Student: How does a binder cover a site where greasy and aromatic side chains lie among charged ones? That is the problem posed by this largely helical surface of GntR, a transcriptional regulator from Enterobacteriaceae.

The target sequence is: MIAAMAAEMFSLIPSEVGDALLIRAQALAVAEDKSCELECHAMLISYVNNRYLEKVYQQFLDGYVSYVILHLKKDNQESAQLFAELADVIRQGRRDEIGQVMQRYFLSLAEIMRQHMKDWESAEA

The starting design, an 86-residue minibinder, is: SLELILQLARDLASIAAEAKHKEFAENLKSRAKKILETALEAVSDSPDEDPERKAEIKRRLDRLITGDFSPAEIEEEVDELIEMVQ

Co-folded model of the target and the binder:
């Protein structure tokens, strides 16, 4: 589901956007500021080619994604690697792989959230 | 890509149904309703759809958006909507 949605969202994304995204991924890898990862998303949302999917992505970003990035303990290295991989796929015109990379990214966030909810349950027991 | 929009709303409702923290669950439920509003807009803007099916989809979406359903009830109703649009 996420892979298919991401593939449709970015079906017309220009290859040169991959160069800009790589720069942002490299910055994320060394960033102390948690907002750097949100900036990667802000760049990507500007290239969503469907106004309805753009609105859907914005809701996911404003709620769930921002919560995980800003408020949970999260290492930037895995995200930086996934955004660098996404950048490479876009640069090389391998649009059929965009969905899978984005799915791996969102699954990494889901794992962080799942562990957070598990820790919550343990603390309440 | 109405189906994809509906699937994301279903996924947020599913997470909200499992969440133990009430404020987080309510936030995700609210976000799922916002995504359903986007789905309603997409259906409304689609002039090429079957008018009777379009009207039924819009009625169900409006009920979900304005109603006081639990996250699990939202998930179930959205699953039915996904089947209608496949």
């Amino acid at each position: 589901m996420i892979a298919a949605m991401a593939a449709e969202m970015f079906s017309l994304i220009p290859s040169e956007v991959g160069d800009a995204l790589l720069i942002r991924a490299q910055a994320l890898a060394v960033a102390e500021d948690k907002s750097c990862e949100l900036e990667c998303h802000a760049m990507l949302i500007s290239y969503v080619n469907n106004r309805y999917l753009e609105k859907v992505y914005q809701q996911f970003l404003d709620g769930y994604v921002s919560y995980v990035i800003l408020h949970l303990k999260k290492d930037n290295q895995e995200s930086a690697q996934l955004f660098a991989e996404l950048a490479d796929v876009i640069r090389q015109g391998r649009r059929d792989e965009i969905g899978q990379v984005m799915q791996r990214y969102f699954l990494s966030l889901a794992e962080i959230m799942r562990q957070h909810m598990k820790d919550w349950e343990s603390a309440e027991a | 890509s109405l189906e994809l929009i509906l699937q994301l709303a279903r996924d947020l409702a599913s997470i909200a149904a499992e969440a133990k923290h009430k404020e987080f669950a309510e936030n995700l439920k609210s976000r799922a309703k916002k995504i359903l509003e986007t789905a309603l807009e997409a259906v409304s803007d689609s002039p090429d759809e079957d008018p009777e099916r379009k009207a039924e989809i819009k009625r169900r979406l409006d009920r979900l958006i304005t109603g006081d359903f639990s996250p699990a009830e939202i998930e179930e109703e959205v699953d039915e909507l996904i089947e209608m649009v496949q």

Tutor: It has to shield nonpolar surface from water while leaving charges either solvated or paired. All the structures and binding effects we discuss are inferred by computation, not observed in experiments.

The binder's first two helices lie against target residues including Met5, Tyr52, Val56, Phe60 and Tyr64. The loop between them reaches target Trp120 and Glu121, and acidic side chains on the second helix meet target Arg51 and Lys55. Each step makes a mutation in the best binder so far, the incumbent.

Student: Would isoleucine 35 to leucine help or hurt the interaction with the target?

Tutor: Hurt, by prediction. Binder Ile35, on the second helix, rests against target Val56 and Gln59, and with leucine no reliable bound arrangement emerges. The two side chains match in size and greasiness, which suggests that the position of the branch matters here.

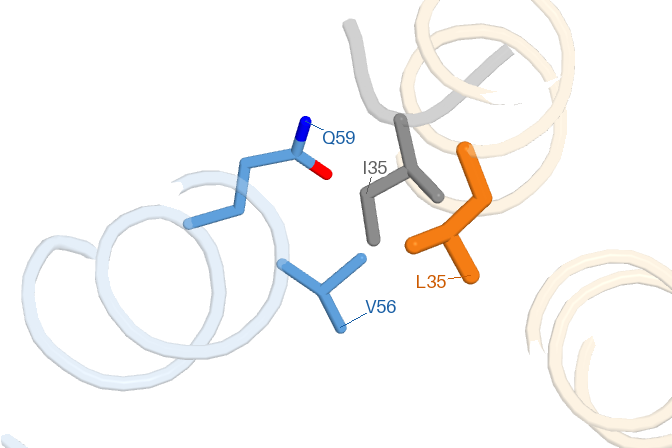
Isoleucine 35 to leucine beside target Val56 and Gln59, with the old side chain gray, the new one orange and target residues blue. Only one of the repeated predictions is pictured each time, with dashes for its possible hydrogen bonds; the text counts only contacts that most of the models share.

Student: Might the isoleucine 35 to aspartate variant be expected to bind more poorly?

Tutor: Yes, far poorer binding is expected, and the complex cannot be modelled with confidence. Aspartate probably gives up the nonpolar contact with target Val56 while putting a charge where shedding water is costly.

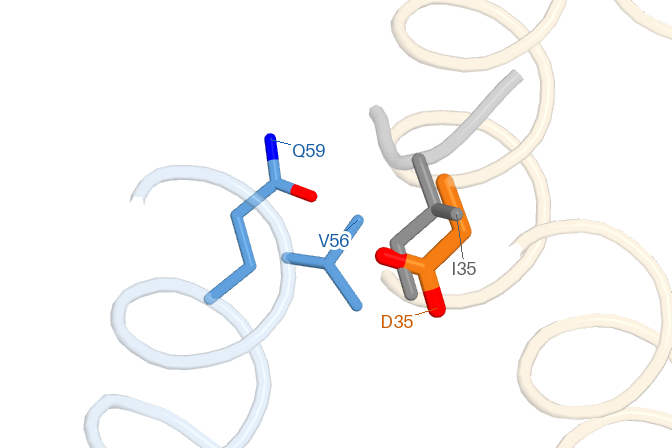
Isoleucine 35 to aspartate, with target Val56 and Gln59.

Student: Does alanine 19 to serine make the association less stable?

Tutor: Yes, it is predicted to become less stable. Binder Ala19, in the loop, only grazes target Met117, and the serine variant's placement is uncertain. So faint a contact does not explain the loss.

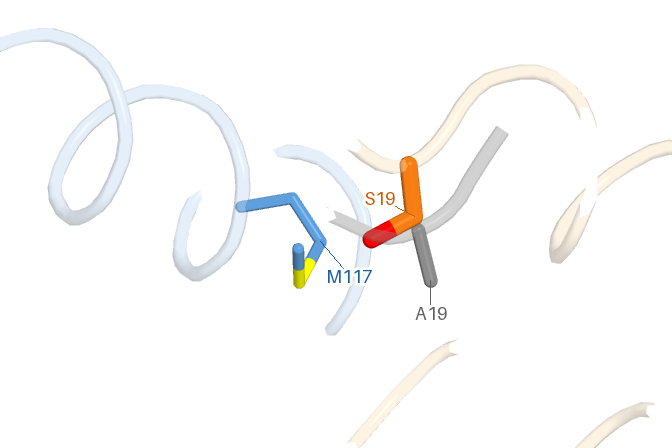
Alanine 19 to serine, near target Met117.

Student: Give a verdict on isoleucine 5 to serine: tighter, looser, or the same binding?

Tutor: Much looser, as computed. Binder Ile5, on the first helix, sits against target Tyr52 and Val56. The variant finds no convincing fit, plausibly because small, polar serine cannot cover that hydrophobic patch.

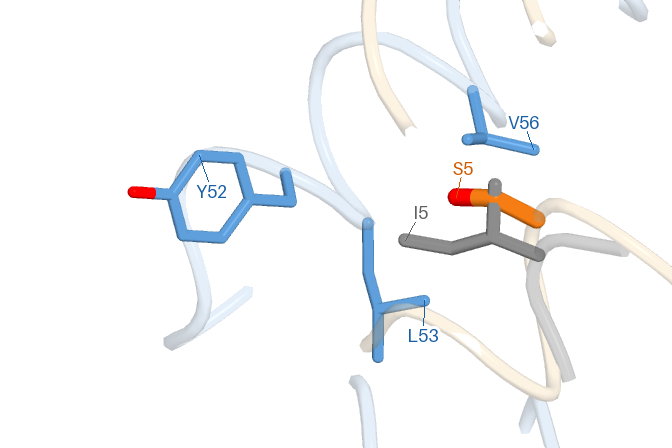
Isoleucine 5 to serine, overlaid on the earlier design's pose, with target Tyr52, Leu53 and Val56.

Student: Does aspartate 45 to methionine make this a better binder?

Tutor: No, its predicted binding is about the same, so the incumbent stays. Binder Asp45, on the second helix, forms a salt bridge with target Arg51 and both touches and hydrogen-bonds to target Tyr52. Methionine merely brushes that tyrosine, and binder Leu8 also loses contact with target Phe60. Perhaps the polar pairings earn little because water competes for them.

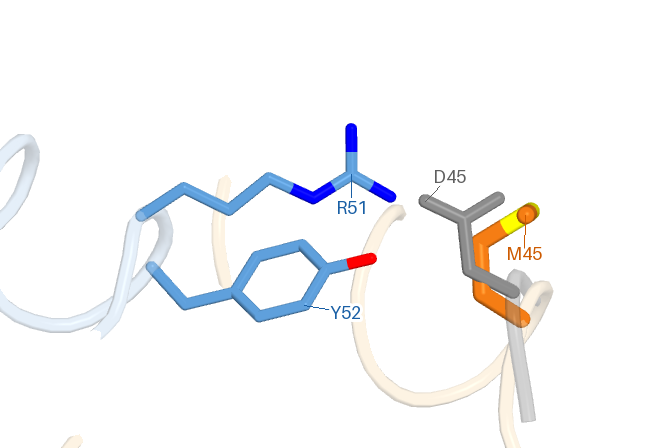
Aspartate 45 to methionine, with target Arg51 and Tyr52.

Student: Is lysine 20 to threonine likely to make the binder stickier?

Tutor: No, it is predicted to be less sticky. Binder Lys20 reaches from the loop to target Glu121, whereas the threonine variant has no dependable placement. A long, positive side chain presumably suits that acidic neighbour better than a short, neutral one.

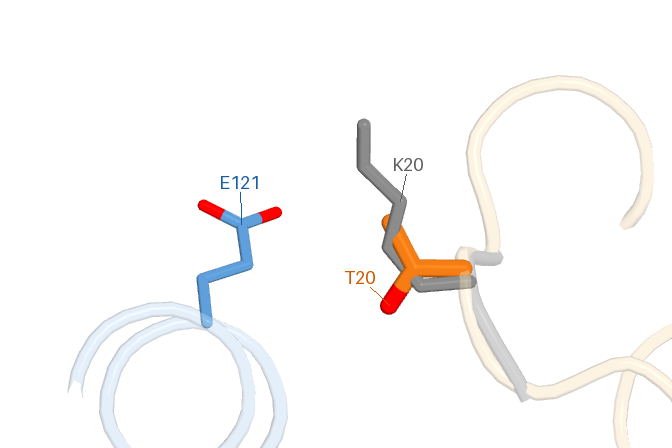
Lysine 20 to threonine, overlaid on the earlier design's pose, with target Glu121.

Student: Would glutamate 41 to isoleucine help or hurt?

Tutor: It is expected to hurt. Binder Glu41, on the second helix, forms salt bridges with target Arg51 and Lys55 and leans on target Tyr52. How the variant would sit is unclear, but isoleucine cannot pair with those positive charges, a likely reason for the loss.

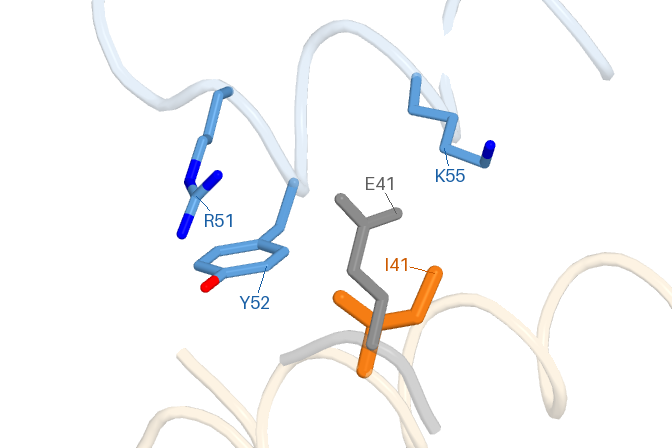
Glutamate 41 to isoleucine, with target Arg51, Tyr52 and Lys55.

Student: Might histidine 21 to serine be expected to weaken binding?

Tutor: Yes, weaker binding is expected. Binder His21, in the loop, lies against target Trp120, and the serine variant yields no trustworthy complex. Serine may offer too little to replace the contact that the histidine ring makes.

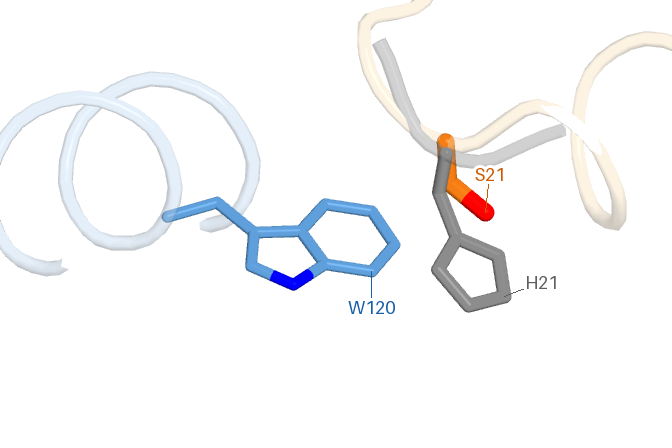
Histidine 21 to serine, overlaid on the earlier design's pose, with target Trp120.

Student: Does alanine 42 to proline destabilize the association?

Tutor: No, computed stability is about the same, and the mutation is not kept. Like alanine, proline at this second-helix position touches target Tyr52, although binder Glu41 loses its salt bridge to target Lys55. Proline often disrupts helices, so the tolerance is notable; the preserved contact may contribute.

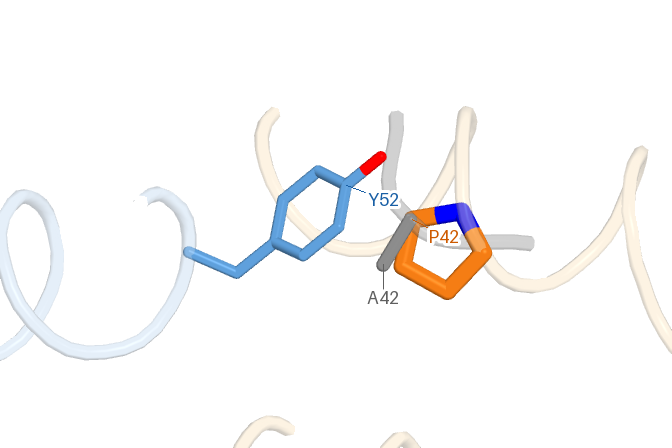
Alanine 42 to proline, beside target Tyr52.

Student: What is the verdict on isoleucine 35 to arginine: tighter, looser, or the same?

Tutor: Far looser in the prediction, with no credible docking. Arginine brings a long, charged side chain to where isoleucine meets target Val56 and Gln59. Since either charge costs a great deal and even leucine costs something, this spot appears to need both nonpolar character and a particular shape.

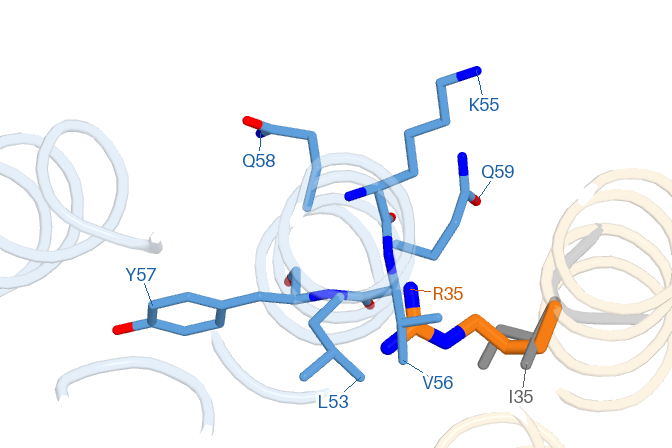
Isoleucine 35 to arginine, overlaid on the earlier design's pose, with target residues including Lys55, Val56 and Gln59.

Student: Does lysine 34 to glutamate make the binder any better?

Tutor: No, the prediction is a worse one. Binder Lys34, on the second helix, lies along target Gln59, and the variant's bound position is unresolved. Reversing the charge might matter, but contact with a neutral glutamine does not establish why.

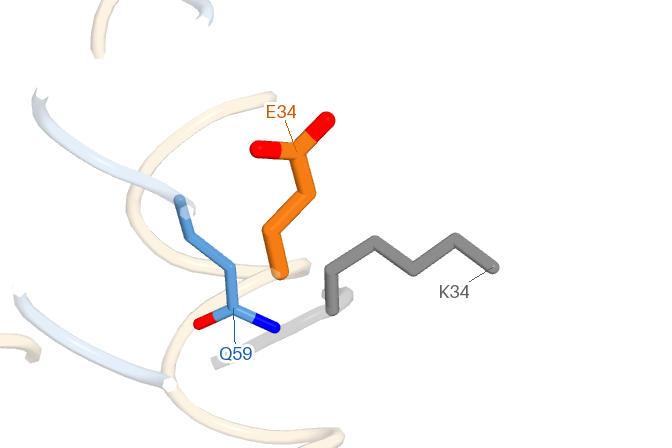
Lysine 34 to glutamate, beside target Gln59.

Student: Is isoleucine 5 to glutamate likely to increase stickiness toward the target?

Tutor: No, the variant is expected to be much less sticky, and it has no well-defined bound arrangement. Glutamate is longer than serine yet also fares badly, suggesting that the patch at target Tyr52 and Val56 needs nonpolar surface as well as reach.

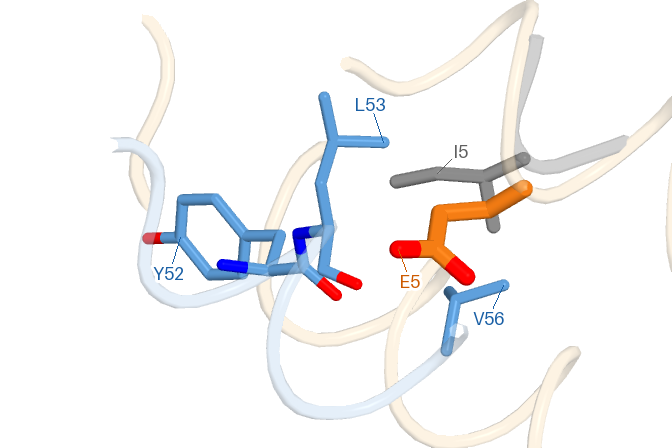
Isoleucine 5 to glutamate, overlaid on the earlier design's pose, with target Tyr52, Leu53 and Val56.

Student: Would leucine 12 to isoleucine help or hurt the interaction?

Tutor: Neither, really, in the prediction, so the starting design remains the incumbent. Either side chain reaches from the first helix to target Phe60. This contact seems less particular about branching than the one at binder position 35.

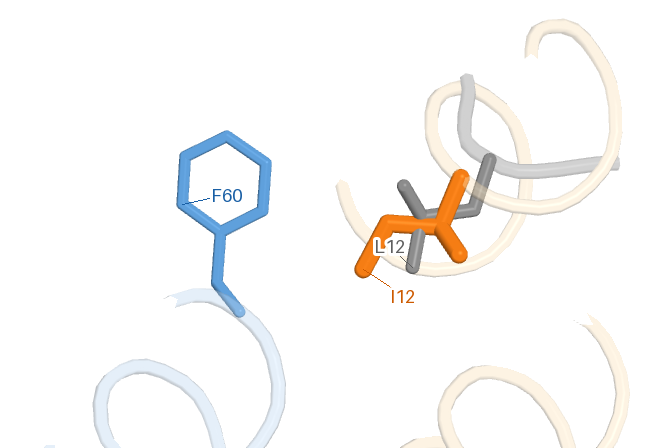
Leucine 12 to isoleucine, beside target Phe60.

Student: Might the lysine 34 to proline variant bind more poorly?

Tutor: Yes, poorer binding is expected, and its placement is doubtful. Proline lacks the long chain that lysine lays against target Gln59, and it may also distort the helix. With glutamate unfavorable too, lysine's reach or positive charge could be useful here.

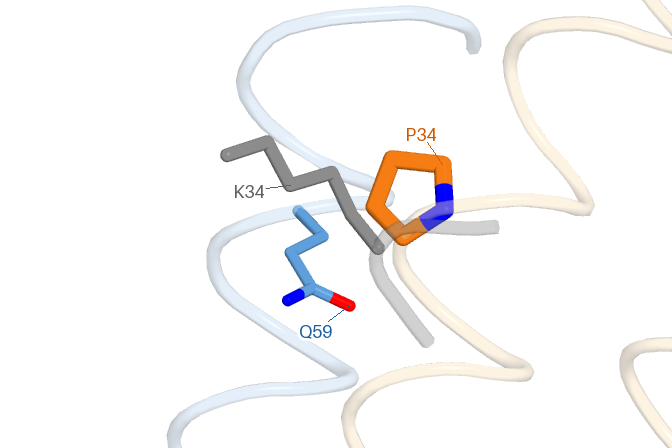
Lysine 34 to proline, beside target Gln59.

Student: Does histidine 21 to aspartate make the association less stable?

Tutor: No, it is predicted to become far more stable, and this variant is the new incumbent. Binder Asp21 keeps the contact with target Trp120. Elsewhere, binder Leu12 now meets target Tyr64, binder Ala19 meets target Trp120, and binder Lys20 gains a salt bridge to target Glu124.

Serine is unfavorable at this position, so a smaller side chain alone is unlikely to be the reason. Aspartate's carboxylate is a good hydrogen-bond acceptor and may settle the loop in a shape that lets its neighbours engage.

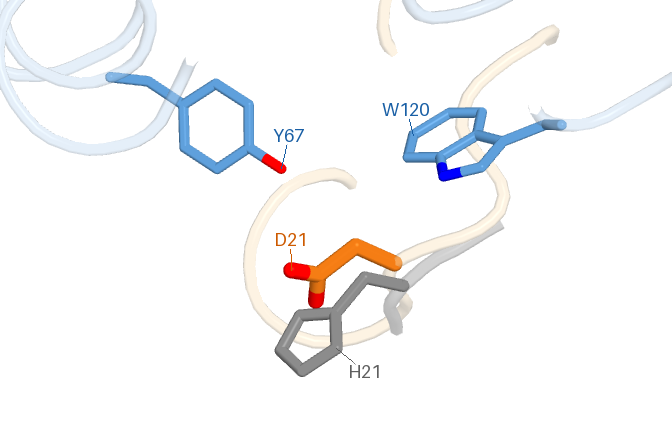
Histidine 21 to aspartate, with the old binder overlaid on the new pose, near target Tyr67 and Trp120.

Student: Give a verdict on alanine 42 to tyrosine: tighter, looser, or the same?

Tutor: Tighter, as modelled, so Tyr42 joins Asp21 in the incumbent. Alanine and tyrosine both touch target Tyr52, but an aromatic ring offers more surface than alanine or proline does. That may outweigh the contacts lost elsewhere: binder Leu12, Glu18 and Ala19 part from target Tyr64, Met117 and Trp120, respectively.

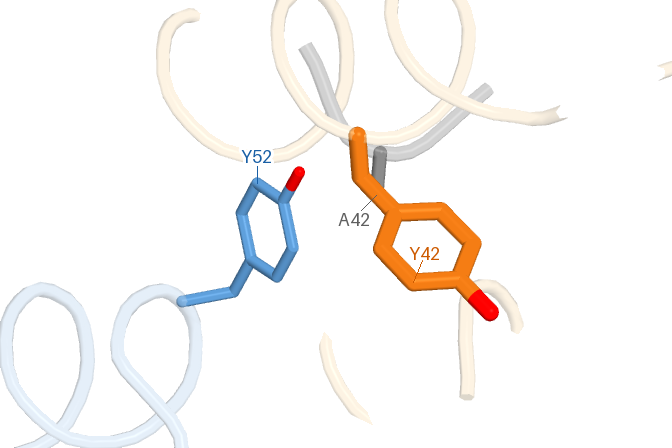
Alanine 42 to tyrosine, beside target Tyr52.

Student: Does isoleucine 5 to asparagine make this a better binder?

Tutor: No, a far worse one by prediction. In the incumbent, binder Ile5 presses on target Val56; with asparagine, no reliable complex emerges. The amide fares like serine and glutamate, strengthening the inference that polar groups do not suit this patch.

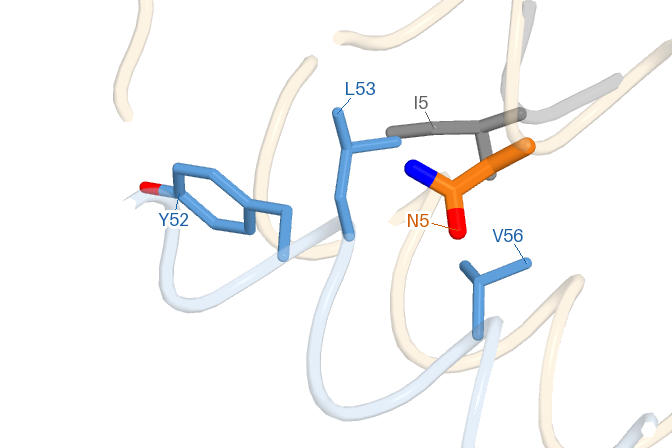
Isoleucine 5 to asparagine, overlaid on the earlier design's pose, with target Tyr52, Leu53 and Val56.

Student: Is leucine 8 to glycine likely to make the binder stickier?

Tutor: Yes, it is predicted to be stickier, and Gly8 is carried forward. Binder Leu8, on the first helix, contacts target Met5 and Val56, whereas glycine only skims those residues and target Phe60. However, binder Leu4 gains contacts with target Glu8 and Leu53, and binder Ile5 regains target Tyr52, while binder Thr38 loses target Val56.

Glycine usually costs both helix stability and hydrophobic contact. Here, removing the bulk may let the neighbouring side chains seat more closely.

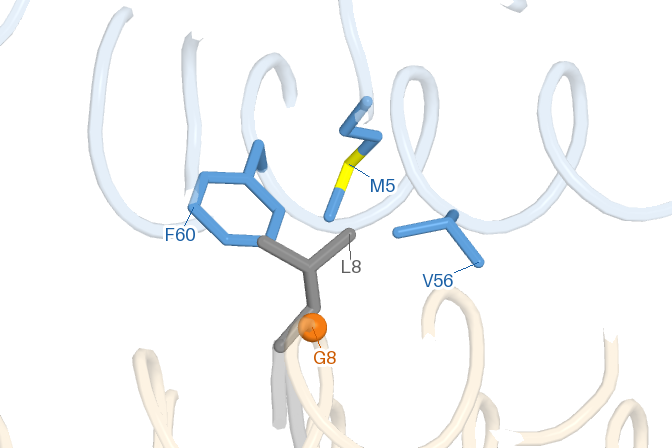
Leucine 8 to glycine, with target Met5, Val56 and Phe60.

Student: Would leucine 28 to phenylalanine help or hurt?

Tutor: Hurt, according to the prediction, so leucine stays. Both side chains reach from the second helix to target Gly63 and Tyr64. Binder Phe24 gains contact with target Met117, but binder Lys20 loses that methionine and its salt bridge to target Glu121, and binder Asp21 loses a hydrogen bond to target Tyr67. The larger ring may shift the binder enough to disturb the loop.

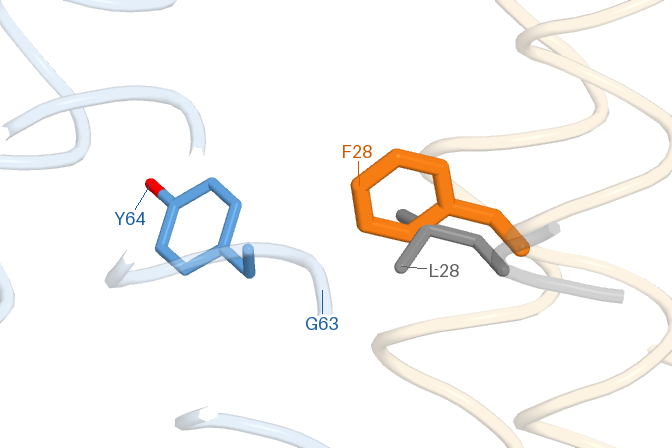
Leucine 28 to phenylalanine, with target Gly63 and Tyr64.

Student: Which design comes out best overall?

Tutor: The one combining histidine 21 to aspartate, alanine 42 to tyrosine and leucine 8 to glycine. It is predicted to bind far better than the start, and its interface is modelled with confidence.

Its sequence is: SLELILQGARDLASIAAEAKDKEFAENLKSRAKKILETALEYVSDSPDEDPERKAEIKRRLDRLITGDFSPAEIEEEVDELIEMVQ

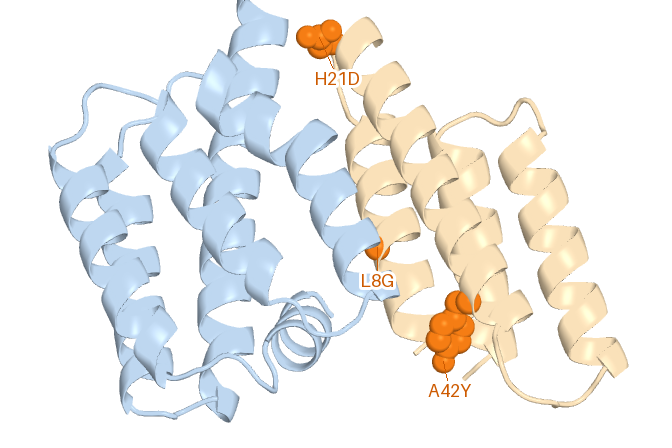
The whole final complex, with the target pale blue, the binder pale orange and the side chains that differ from the start as orange spheres.

Student: What does this target want from a binder, then?

Tutor: The predictions favor a well-fitted nonpolar core. That means isoleucine at binder position 5, by target Tyr52, and at binder position 35, against target Val56, Gln59 and Phe60. Tyrosine is preferred at binder position 42, while leucine and isoleucine serve about equally at 12. More bulk is not always favored: in the designs where they are compared, glycine beats leucine at binder position 8, and leucine beats phenylalanine at 28.

Around that core, the predictions favor specific charged residues: binder Asp21 by target Tyr67 and Trp120, binder Lys20 by target Glu121, and binder Glu41 by target Arg51 and Lys55. They also favor keeping binder Ala19 and Lys34, whereas binder Asp45 looks replaceable, at least by methionine. Above all, they argue against polar or charged side chains at binder position 5 and against a charge of either sign at binder position 35.